Reviewing an antibody Fv against an ArsR-family regulator

The target is a bacterial transcriptional regulator of the ArsR family, possibly just one domain of it.

Target sequence: MNQQVRTISELDRVIHEPGRLIIVTLLYAVERVDFLYLLHETGMNKGTLSSHLSRLEEAGYVEIAKTFRGKVPQTLLRLSPSGRKALERYRRKLKEAL

Starting Fv: VH: QVQLVQSGAEVKKPGSSVKVSCKASGGSLSKHLVSWVRQAPGQGLEWMGWIIMALDLANYAQKFQGRVIITADESSNTAYMELNSLKSEDTAVYYCAKLLQDEDPDLGVTTLTGLDIWGQGTMVTVSS VL: DIVLTQTPLSLPVSLGDQASISCRSSQSLLTSFGVNDLHWYLQKPGQSPKLLIYKASKRFSGVPDRFSGSGSGTDFTLKISRVEAEDLGVYFCSQLGFLFAVTFGAGTKLELK

A model of the two together, with the target as the first chain:
Amino acid sequence: MNQQVRTISELDRVIHEPGRLIIVTLLYAVERVDFLYLLHETGMNKGTLSSHLSRLEEAGYVEIAKTFRGKVPQTLLRLSPSGRKALERYRRKLKEAL
Amino acid sequence: QVQLVQSGAEVKKPGSSVKVSCKASGGSLSKHLVSWVRQAPGQGLEWMGWIIMALDLANYAQKFQGRVIITADESSNTAYMELNSLKSEDTAVYYCAKLLQDEDPDLGVTTLTGLDIWGQGTMVTVSS
Amino acid sequence: DIVLTQTPLSLPVSLGDQASISCRSSQSLLTSFGVNDLHWYLQKPGQSPKLLIYKASKRFSGVPDRFSGSGSGTDFTLKISRVEAEDLGVYFCSQLGFLFAVTFGAGTKLELK
């Protein structure tokens, strides 16, 4: 009981949010995607997705590159090395709590 | 030159369980999606689920949810598929296979595409 | 759920023939970044499936150039310009769905007349 509660309290709070957990898991599986891909795969609205990506970038977990594909703006995303390690740690700690 | 080698054929009774192993050599599977696919005699291919070994994170086809457990041991570079409550219609060859990650420099994205490396298959026979 | 419909289910040929196999998707497989999420496999008798074509038209490593894939959106075709004995078996199309679930067509058996 106390160890499980302590382990849960130590989970990465940036990753321990349903939307951000989905985002980092998808980025772990596919090295580099664009914003439209994530909208489709997560089912989020643009504002919600953009807010989660900003929080992940602020934590250093996601790298964002803004570019163009022809005349159309494109936002490219990938999991940083620290984001990759943070997700791996999160998964280990979550397994310990269960 | 990754190769996937699966455990040997099994004969099971209805209501029992089977656990098939898939060991990789010549490279790590830890960061790849490893899928499990089965094929009943004379039938097509049926996807069962996948695992990301490094995350110990699995996802299952709805048909198998609650009966299949996909796990991995990263230290031995081995994935496992356990199917519970076996029925005669579970008689099939069970394959593990790796998804291909393909970089597209013109599009600036990486895509998951087809299953590029397959195990040799494991025949599981469920006899009533 | 996406359904892949292959036609024909059986394709009898003579060696040296051209062969053409169709895969039709219930929904467009063209991604937002211009890639068709459609892949082709050959399963020879007694063997595991092998990847032939990915992204509708790209030949996988070691696949002979007599194999070609074409199509976009919902309609895709695999062609064999000159069938050889080693090409006999069952051909499957596939795609990746939500959360990387794999969908397969029912298969097309390429067999001798």
């Amino acid at each position: 009981m106390n160890q499980q509660v302590r382990t849960i309290s130590e989970l990465d709070r940036v990753i321990h949010e349903p939307g951000r957990l989905i985002i980092v898991t998808l980025l772990y599986a596919v090295e580099r995607v664009d914003f439209l891909y994530l909208l489709h795969e997560t089912g989020m609205n643009k504002g919600t997705l953009s807010s989660h990506l900003s929080r992940l970038e602020e934590a250093g977990y996601v790298e964002i590159a803004k570019t163009f594909r022809g005349k159309v703006p494109q936002t490219l995303l990938r999991l940083s090395p620290s984001g990759r390690k943070a997700l791996e740690r999160y998964r280990r700690k979550l397994k310990e709590a269960l | 030159q990754v190769q996937l080698v699966q455990s040997g054929a099994e004969v099971k009774k209805p209501g029992s369980s089977v656990k098939v192993s898939c060991k990789a050599s010549g490279g790590s599977l830890s960061k790849h999606l490893v899928s499990w696919v089965r094929q009943a005699p004379g039938q097509g291919l049926e996807w069962m689920g996948w695992i990301i070994m490094a995350l110990d994170l699995a996802n299952y086809a709805q048909k198998f949810q609650g009966r299949v457990i996909i796990t991995a041991d990263e230290s031995s570079n081995t994935a496992y598929m356990e199917l519970n409550s076996l029925k005669s219609e579970d008689t099939a060859v069970y394959y593990c296979a790796k998804l291909l990650q393909d970089e597209d420099p013109d599009l600036g994205v990486t895509t998951l595409t087809g299953l590029d490396i397959w195990g040799q298959g494991t025949m599981v026979t469920v006899s009533s | 759920d996406i359904v892949l419909t292959q036609t024909p289910l059986s394709l009898p040929v003579s060696l040296g023939d051209q062969a053409s196999i169709s895969c039709r998707s219930s929904q467009s497989l063209l991604t937002s970044f211009g890639v068709n999420d459609l892949h082709w496999y050959l399963q020879k008798p007694g063997q595991s499936p092998k990847l032939l074509i990915y992204k509708a038209s790209k030949r996988f490593s070691g696949v002979p150039d007599r194999f070609s894939g074409s199509g976009s959106g919902t309609d895709f075709t695999l062609k064999i310009s000159r069938v050889e004995a080693e090409d006999l078996g069952v051909y499957f199309c596939s795609q990746l769905g939500f959360l990387f679930a794999v969908t397969f067509g029912a298969g097309t058996k390429l067999e001798l007349k």

Numbering is sequential along each chain. H: and L: mark the binder's heavy and light chains, and unprefixed residues are the target's. The site spans the helix bearing Thr25 to Val30, the loop from Glu31 to Asp34, the helix bearing Tyr37, strands around Arg69 and Gln74, and the helix from Arg84 to Lys95. All structures and binding changes here come from computational prediction, not measurement. Each round makes swaps in the template, the best design so far.

Round 1 swaps H: leucine 55 to methionine, in CDR-H2. Carrying it, the binder is probably far weaker than the template, which stays. The leucine nestles among Tyr28, Leu87, Glu88 and Arg91, with a backbone hydrogen bond to Arg91. The variant cannot be placed reliably. Methionine is also hydrophobic, so leucine's branched shape may be what matters.

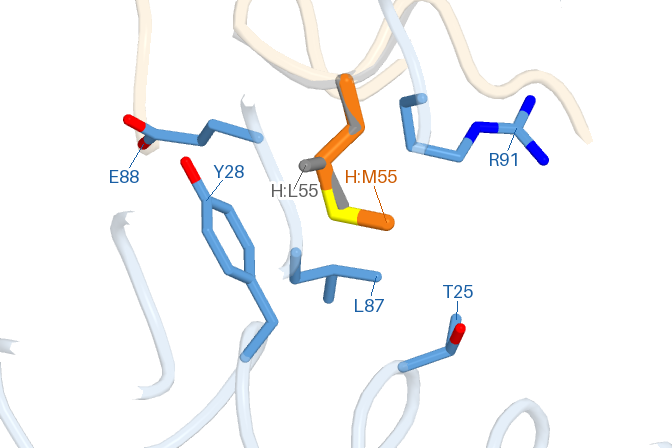
H: leucine 55 to methionine near Tyr28, Leu87 and Arg91, with the old side chain gray, the new one orange and target residues blue. In every panel, a dashed line is a polar contact in that particular model; some don't hold up in repeat predictions, and the text doesn't count them.

Round 2 swaps H: leucine 107 to arginine, in CDR-H3. The binding outlook is likely positive, and this becomes the template. Like the leucine, the arginine lies against Arg69, and it adds a backbone hydrogen bond to Gln74. Elsewhere, L:Thr31 reaches His40 and H:Glu103 no longer crowds the like-charged Glu31, though L:Phe33 loses its backbone bond to Arg69. The gains apparently outweigh having two positive charges close together.

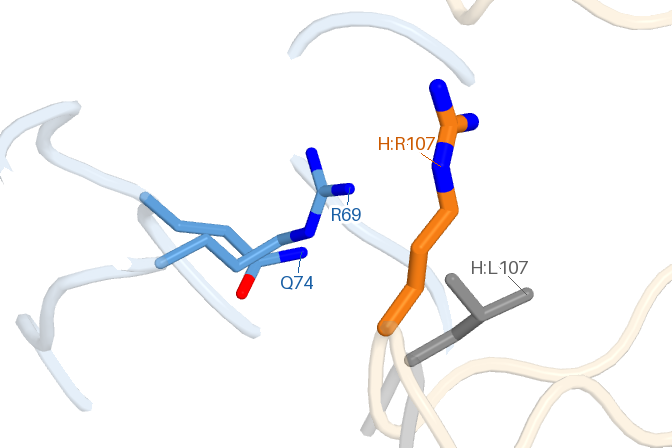
H: leucine 107 to arginine, with Arg69 and Gln74.

Round 3 swaps H: isoleucine 52 to valine, H: aspartate 56 to serine and H: threonine 110 to serine. The variant is predicted to lose affinity and is dropped. H:Val52 still meets Tyr28, and H:Ser110 keeps the hydrogen bonds to the Arg32 backbone. H:Ser56 gives up both packing and a salt bridge with Lys95, the most visible loss, but no swap can be blamed alone.

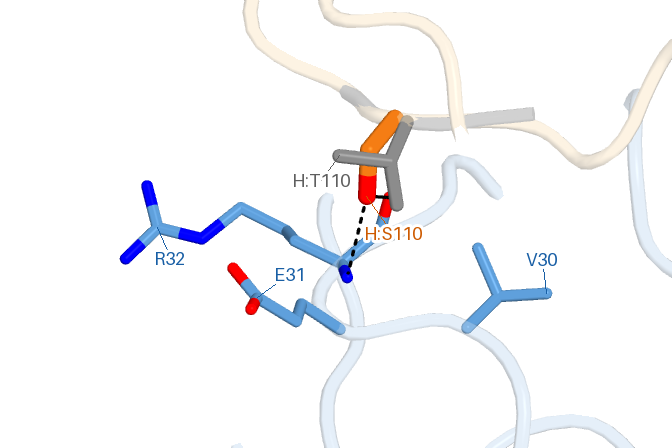
H: threonine 110 to serine, with Val30, Glu31 and Arg32.

Round 4 swaps H: lysine 31 to serine, H: valine 109 to alanine and L: lysine 58 to asparagine. With these, the binder is probably no different in strength, and the template stays. H:Ser31 trades an awkward like-charge contact with Arg84 for contact with Tyr28. H:Ala109 keeps Val33 but loses Asp34, and neither residue at L:58 steadily touches the target. Small gains and losses may cancel.

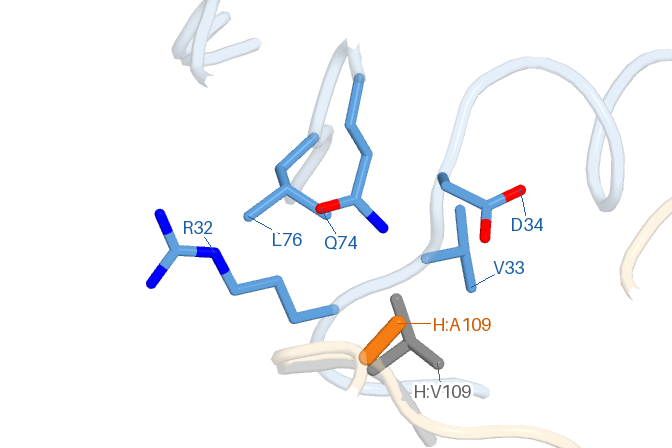
H: valine 109 to alanine, with Arg32, Val33 and Asp34.

Round 5 swaps H: leucine 55 to alanine, L: leucine 99 to phenylalanine and L: phenylalanine 100 to methionine. The binding outlook is likely negative, so the set is discarded. H:Ala55 only grazes Leu87 and Arg91, and loses the backbone bond. In CDR-L3, L:Phe99 firms up a faint contact with Ile22, while L:Met100 retains Leu26. The vacated space at H:55 is a plausible cause, though it is not isolated.

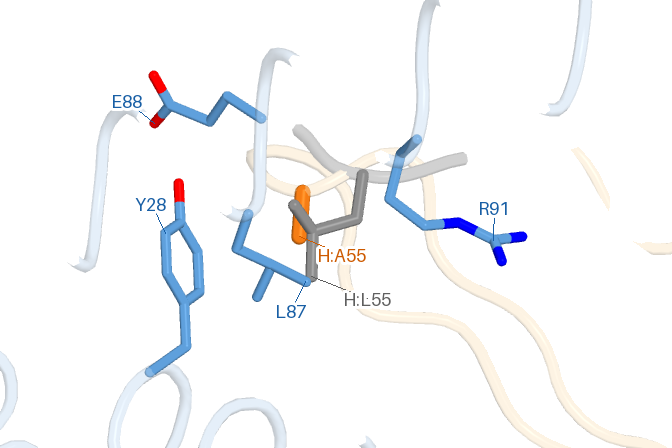
H: leucine 55 to alanine, with Tyr28, Leu87, Glu88 and Arg91.

Round 6 swaps H: leucine 55 to phenylalanine, H: threonine 110 to alanine and L: phenylalanine 33 to leucine. This variant is expected to lose a great deal of affinity and is set aside. No dependable complex emerges. The swaps disturb the leucine's niche, the threonine's bonding to Arg32 and the CDR-L1 ring lying against Leu36, Tyr37 and His40, and their effects cannot be separated.

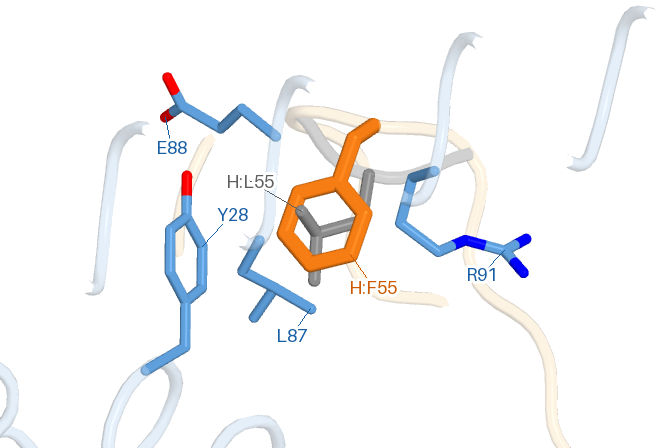
H: leucine 55 to phenylalanine, with Tyr28, Leu87, Glu88 and Arg91.

Round 7 swaps H: threonine 111 to serine, in CDR-H3. The resulting binder is probably stronger and takes over as the template. The threonine rests against Tyr37, whereas the serine merely brushes Val30. L:Phe100 gains Ala29, but contacts with Leu36, His40 and Lys95 are lost elsewhere. The contacts do not readily explain the improvement; shedding a methyl group may let the loops settle differently.

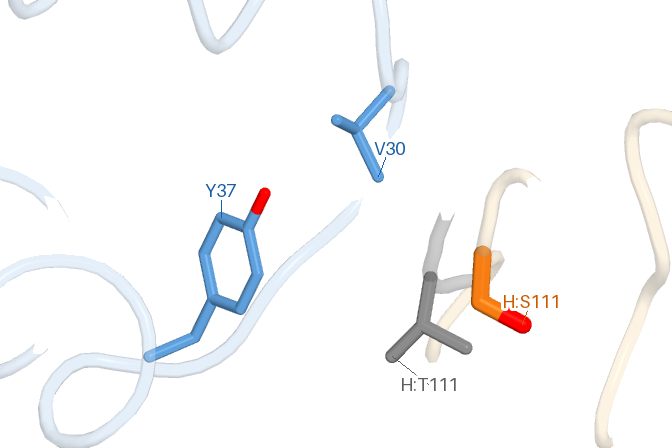
H: threonine 111 to serine, with Val30 and Tyr37.

Round 8 swaps H: glutamine 101 to asparagine, L: phenylalanine 33 to tyrosine and L: leucine 99 to phenylalanine. The binding outlook is likely positive, and all three enter the template. The shorter H:Asn101 keeps a hydrogen bond to the Val30 backbone but loses the one to Ala29, along with packing against Val30 and Glu31. L:Tyr33 adds Asp34 to its contact with Tyr37. L:Phe99 covers Thr25 and Leu26, where the leucine had no steady contact. Broader aromatic coverage may help, but the credit belongs to the set.

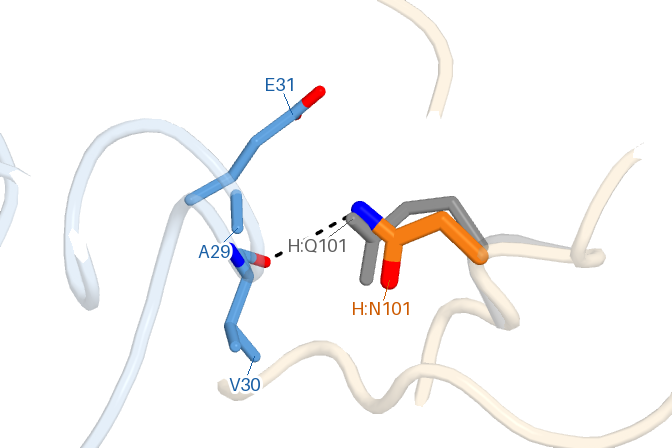
H: glutamine 101 to asparagine, with Ala29, Val30 and Glu31.

Round 9 swaps H: leucine 57 to asparagine, in CDR-H2. The variant loses affinity in the prediction and is not kept. Both residues lie against Arg91, but leucine presumably suits the hydrocarbon stem of that side chain better. Despite some new packing elsewhere, the H:Asn101 bond to Val30 and a salt bridge from H:Glu103 to Arg32 disappear.

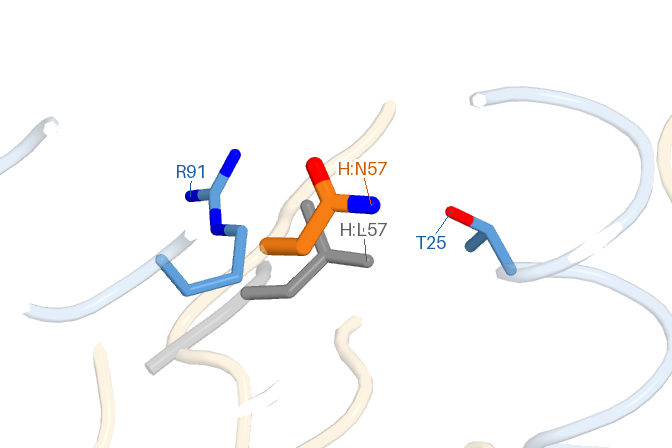
H: leucine 57 to asparagine, with Thr25 and Arg91.

Round 10 swaps H: aspartate 56 to tryptophan. Carrying it, the binder probably binds about as well as the template, which stays. The backbone bond to Arg91 survives, and the Lys95 salt bridge gives way to a ring lying against Arg92 and Lys95. Packing along these long side chains seems able to replace charge pairing, something the serine of round 3 does not offer.

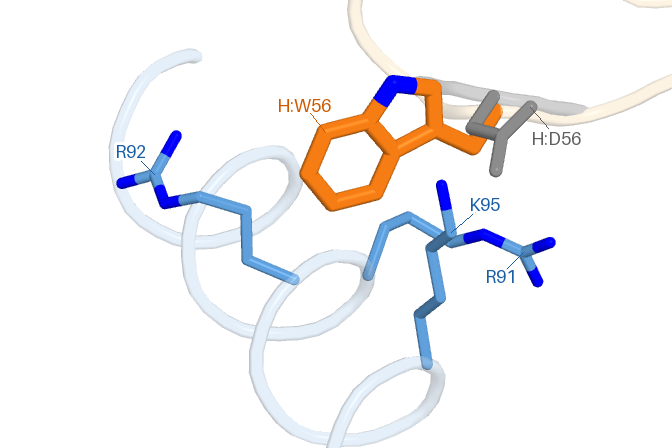
H: aspartate 56 to tryptophan, with Arg91, Arg92 and Lys95.

Round 11 swaps H: glycine 108 to asparagine, in CDR-H3. The binding outlook is likely neutral, and the glycine remains. Glycine only skims Arg32 and Leu76, while the asparagine variant makes a backbone hydrogen bond to Arg32 and sits against Leu76. These additions bring no clear benefit, perhaps because burying a polar amide has its own cost.

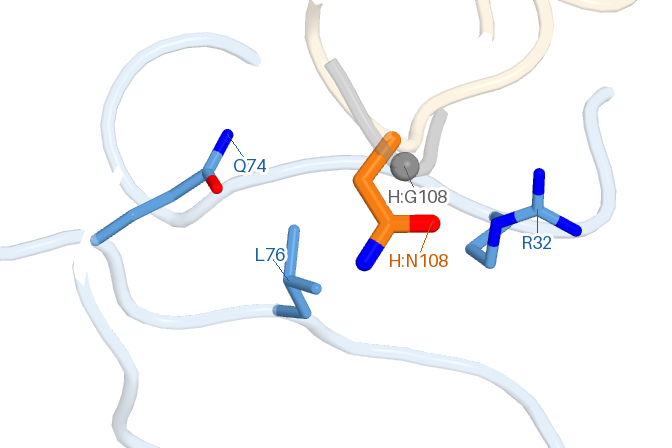
H: glycine 108 to asparagine, with Arg32, Gln74 and Leu76.

Round 12 swaps H: leucine 55 to lysine. The variant is predicted to lose affinity sharply and is dropped. It has no trustworthy bound position. Lysine would put a positive charge beside Leu87 and Arg91, but uncharged methionine also fares badly, so losing leucine's close fit is the more general inference.

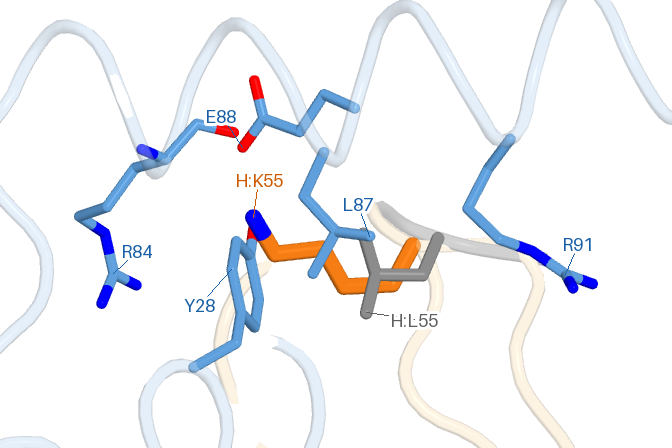
H: leucine 55 to lysine, overlaid on the template's pose, with Tyr28, Leu87, Glu88 and Arg91.

Round 13 swaps H: leucine 112 to tryptophan, in CDR-H3. With this swap the binder is probably much weaker, so the leucine stays. Tryptophan keeps the contacts with Ala29 and Val30 and even adds a hydrogen bond to the Ala29 backbone. However, H:Asn101 loses its bond to Val30, and L:Tyr33 shifts from Asp34 to Leu36. The bulky ring may displace its neighbors, though the contacts hardly account for so large a drop.

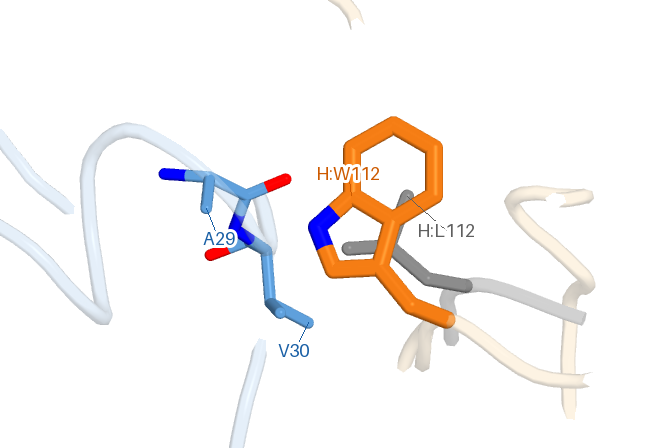
H: leucine 112 to tryptophan, with Ala29 and Val30.

Round 14 swaps L: phenylalanine 100 to threonine. The binding outlook is likely negative, and the template is unchanged. The phenylalanine covers the hydrophobic patch of Leu26, Ala29 and Val30, whereas threonine makes no lasting contact. Other residues pick up Tyr28 and Ala29, apparently without making up for the ring.

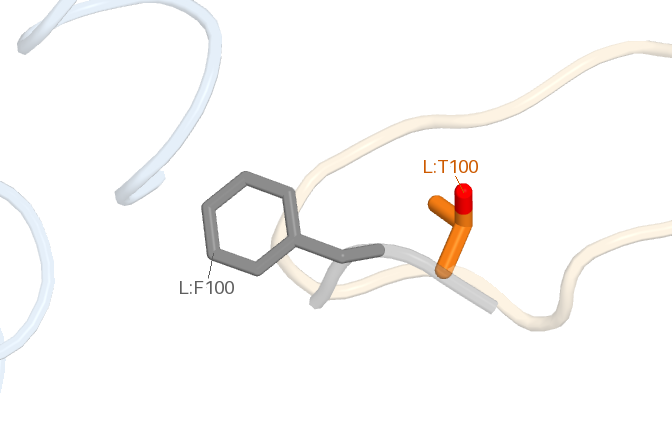
L: phenylalanine 100 to threonine, with the old binder overlaid on the new pose and no target residue near enough to draw.

Round 15 swaps H: aspartate 106 to glutamine, H: leucine 112 to aspartate and L: phenylalanine 100 to aspartate. The variant is expected to lose much of its affinity and is discarded. Its placement is too uncertain to read contacts from. H:Asp106 only grazes Arg69, but the other swaps replace the hydrophobic cover of Ala29 and Val30 with charges. That is a likely cause, although no swap is isolated.

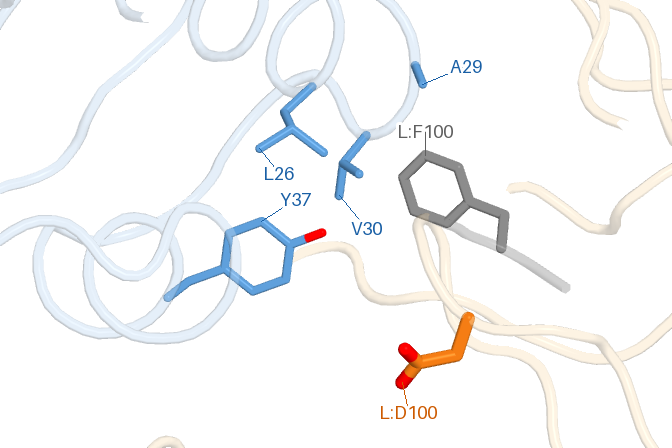
L: phenylalanine 100 to aspartate, overlaid on the template's pose, with Leu26, Ala29, Val30 and Tyr37.

The best design is the round 8 template, carrying H:Arg107, H:Ser111, H:Asn101, L:Tyr33 and L:Phe99. It is predicted to bind far better than the starting Fv, with a confidently modelled interface.

Final Fv: VH: QVQLVQSGAEVKKPGSSVKVSCKASGGSLSKHLVSWVRQAPGQGLEWMGWIIMALDLANYAQKFQGRVIITADESSNTAYMELNSLKSEDTAVYYCAKLLNDEDPDRGVTSLTGLDIWGQGTMVTVSS VL: DIVLTQTPLSLPVSLGDQASISCRSSQSLLTSYGVNDLHWYLQKPGQSPKLLIYKASKRFSGVPDRFSGSGSGTDFTLKISRVEAEDLGVYFCSQLGFFFAVTFGAGTKLELK

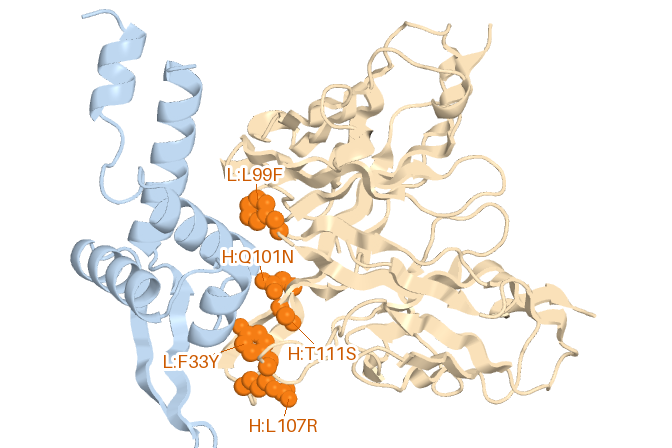
The whole final complex, with the target pale blue, the binder pale orange and side chains changed from the start as orange spheres.

The predictions favor well-fitted hydrophobic side chains in two places. One is the niche by Tyr28, Leu87 and Arg91, with leucine at H:55 and leucine beside it at H:57. The other is the patch of Leu26, Ala29 and Val30, with leucine at H:112 and phenylalanine at L:100. Around these they favor arginine at H:107, serine at H:111, and the combination of H:Asn101, L:Tyr33 and L:Phe99. The favored designs also keep H:Thr110 hydrogen bonded to the Arg32 backbone. There is latitude at H:108, and at H:56, where either an acid or a large ring can meet Lys95. The predictions argue against replacing H:Leu55, enlarging H:112, and putting polar or charged residues on either hydrophobic surface. An extra hydrogen bond alone does not signal stronger predicted binding.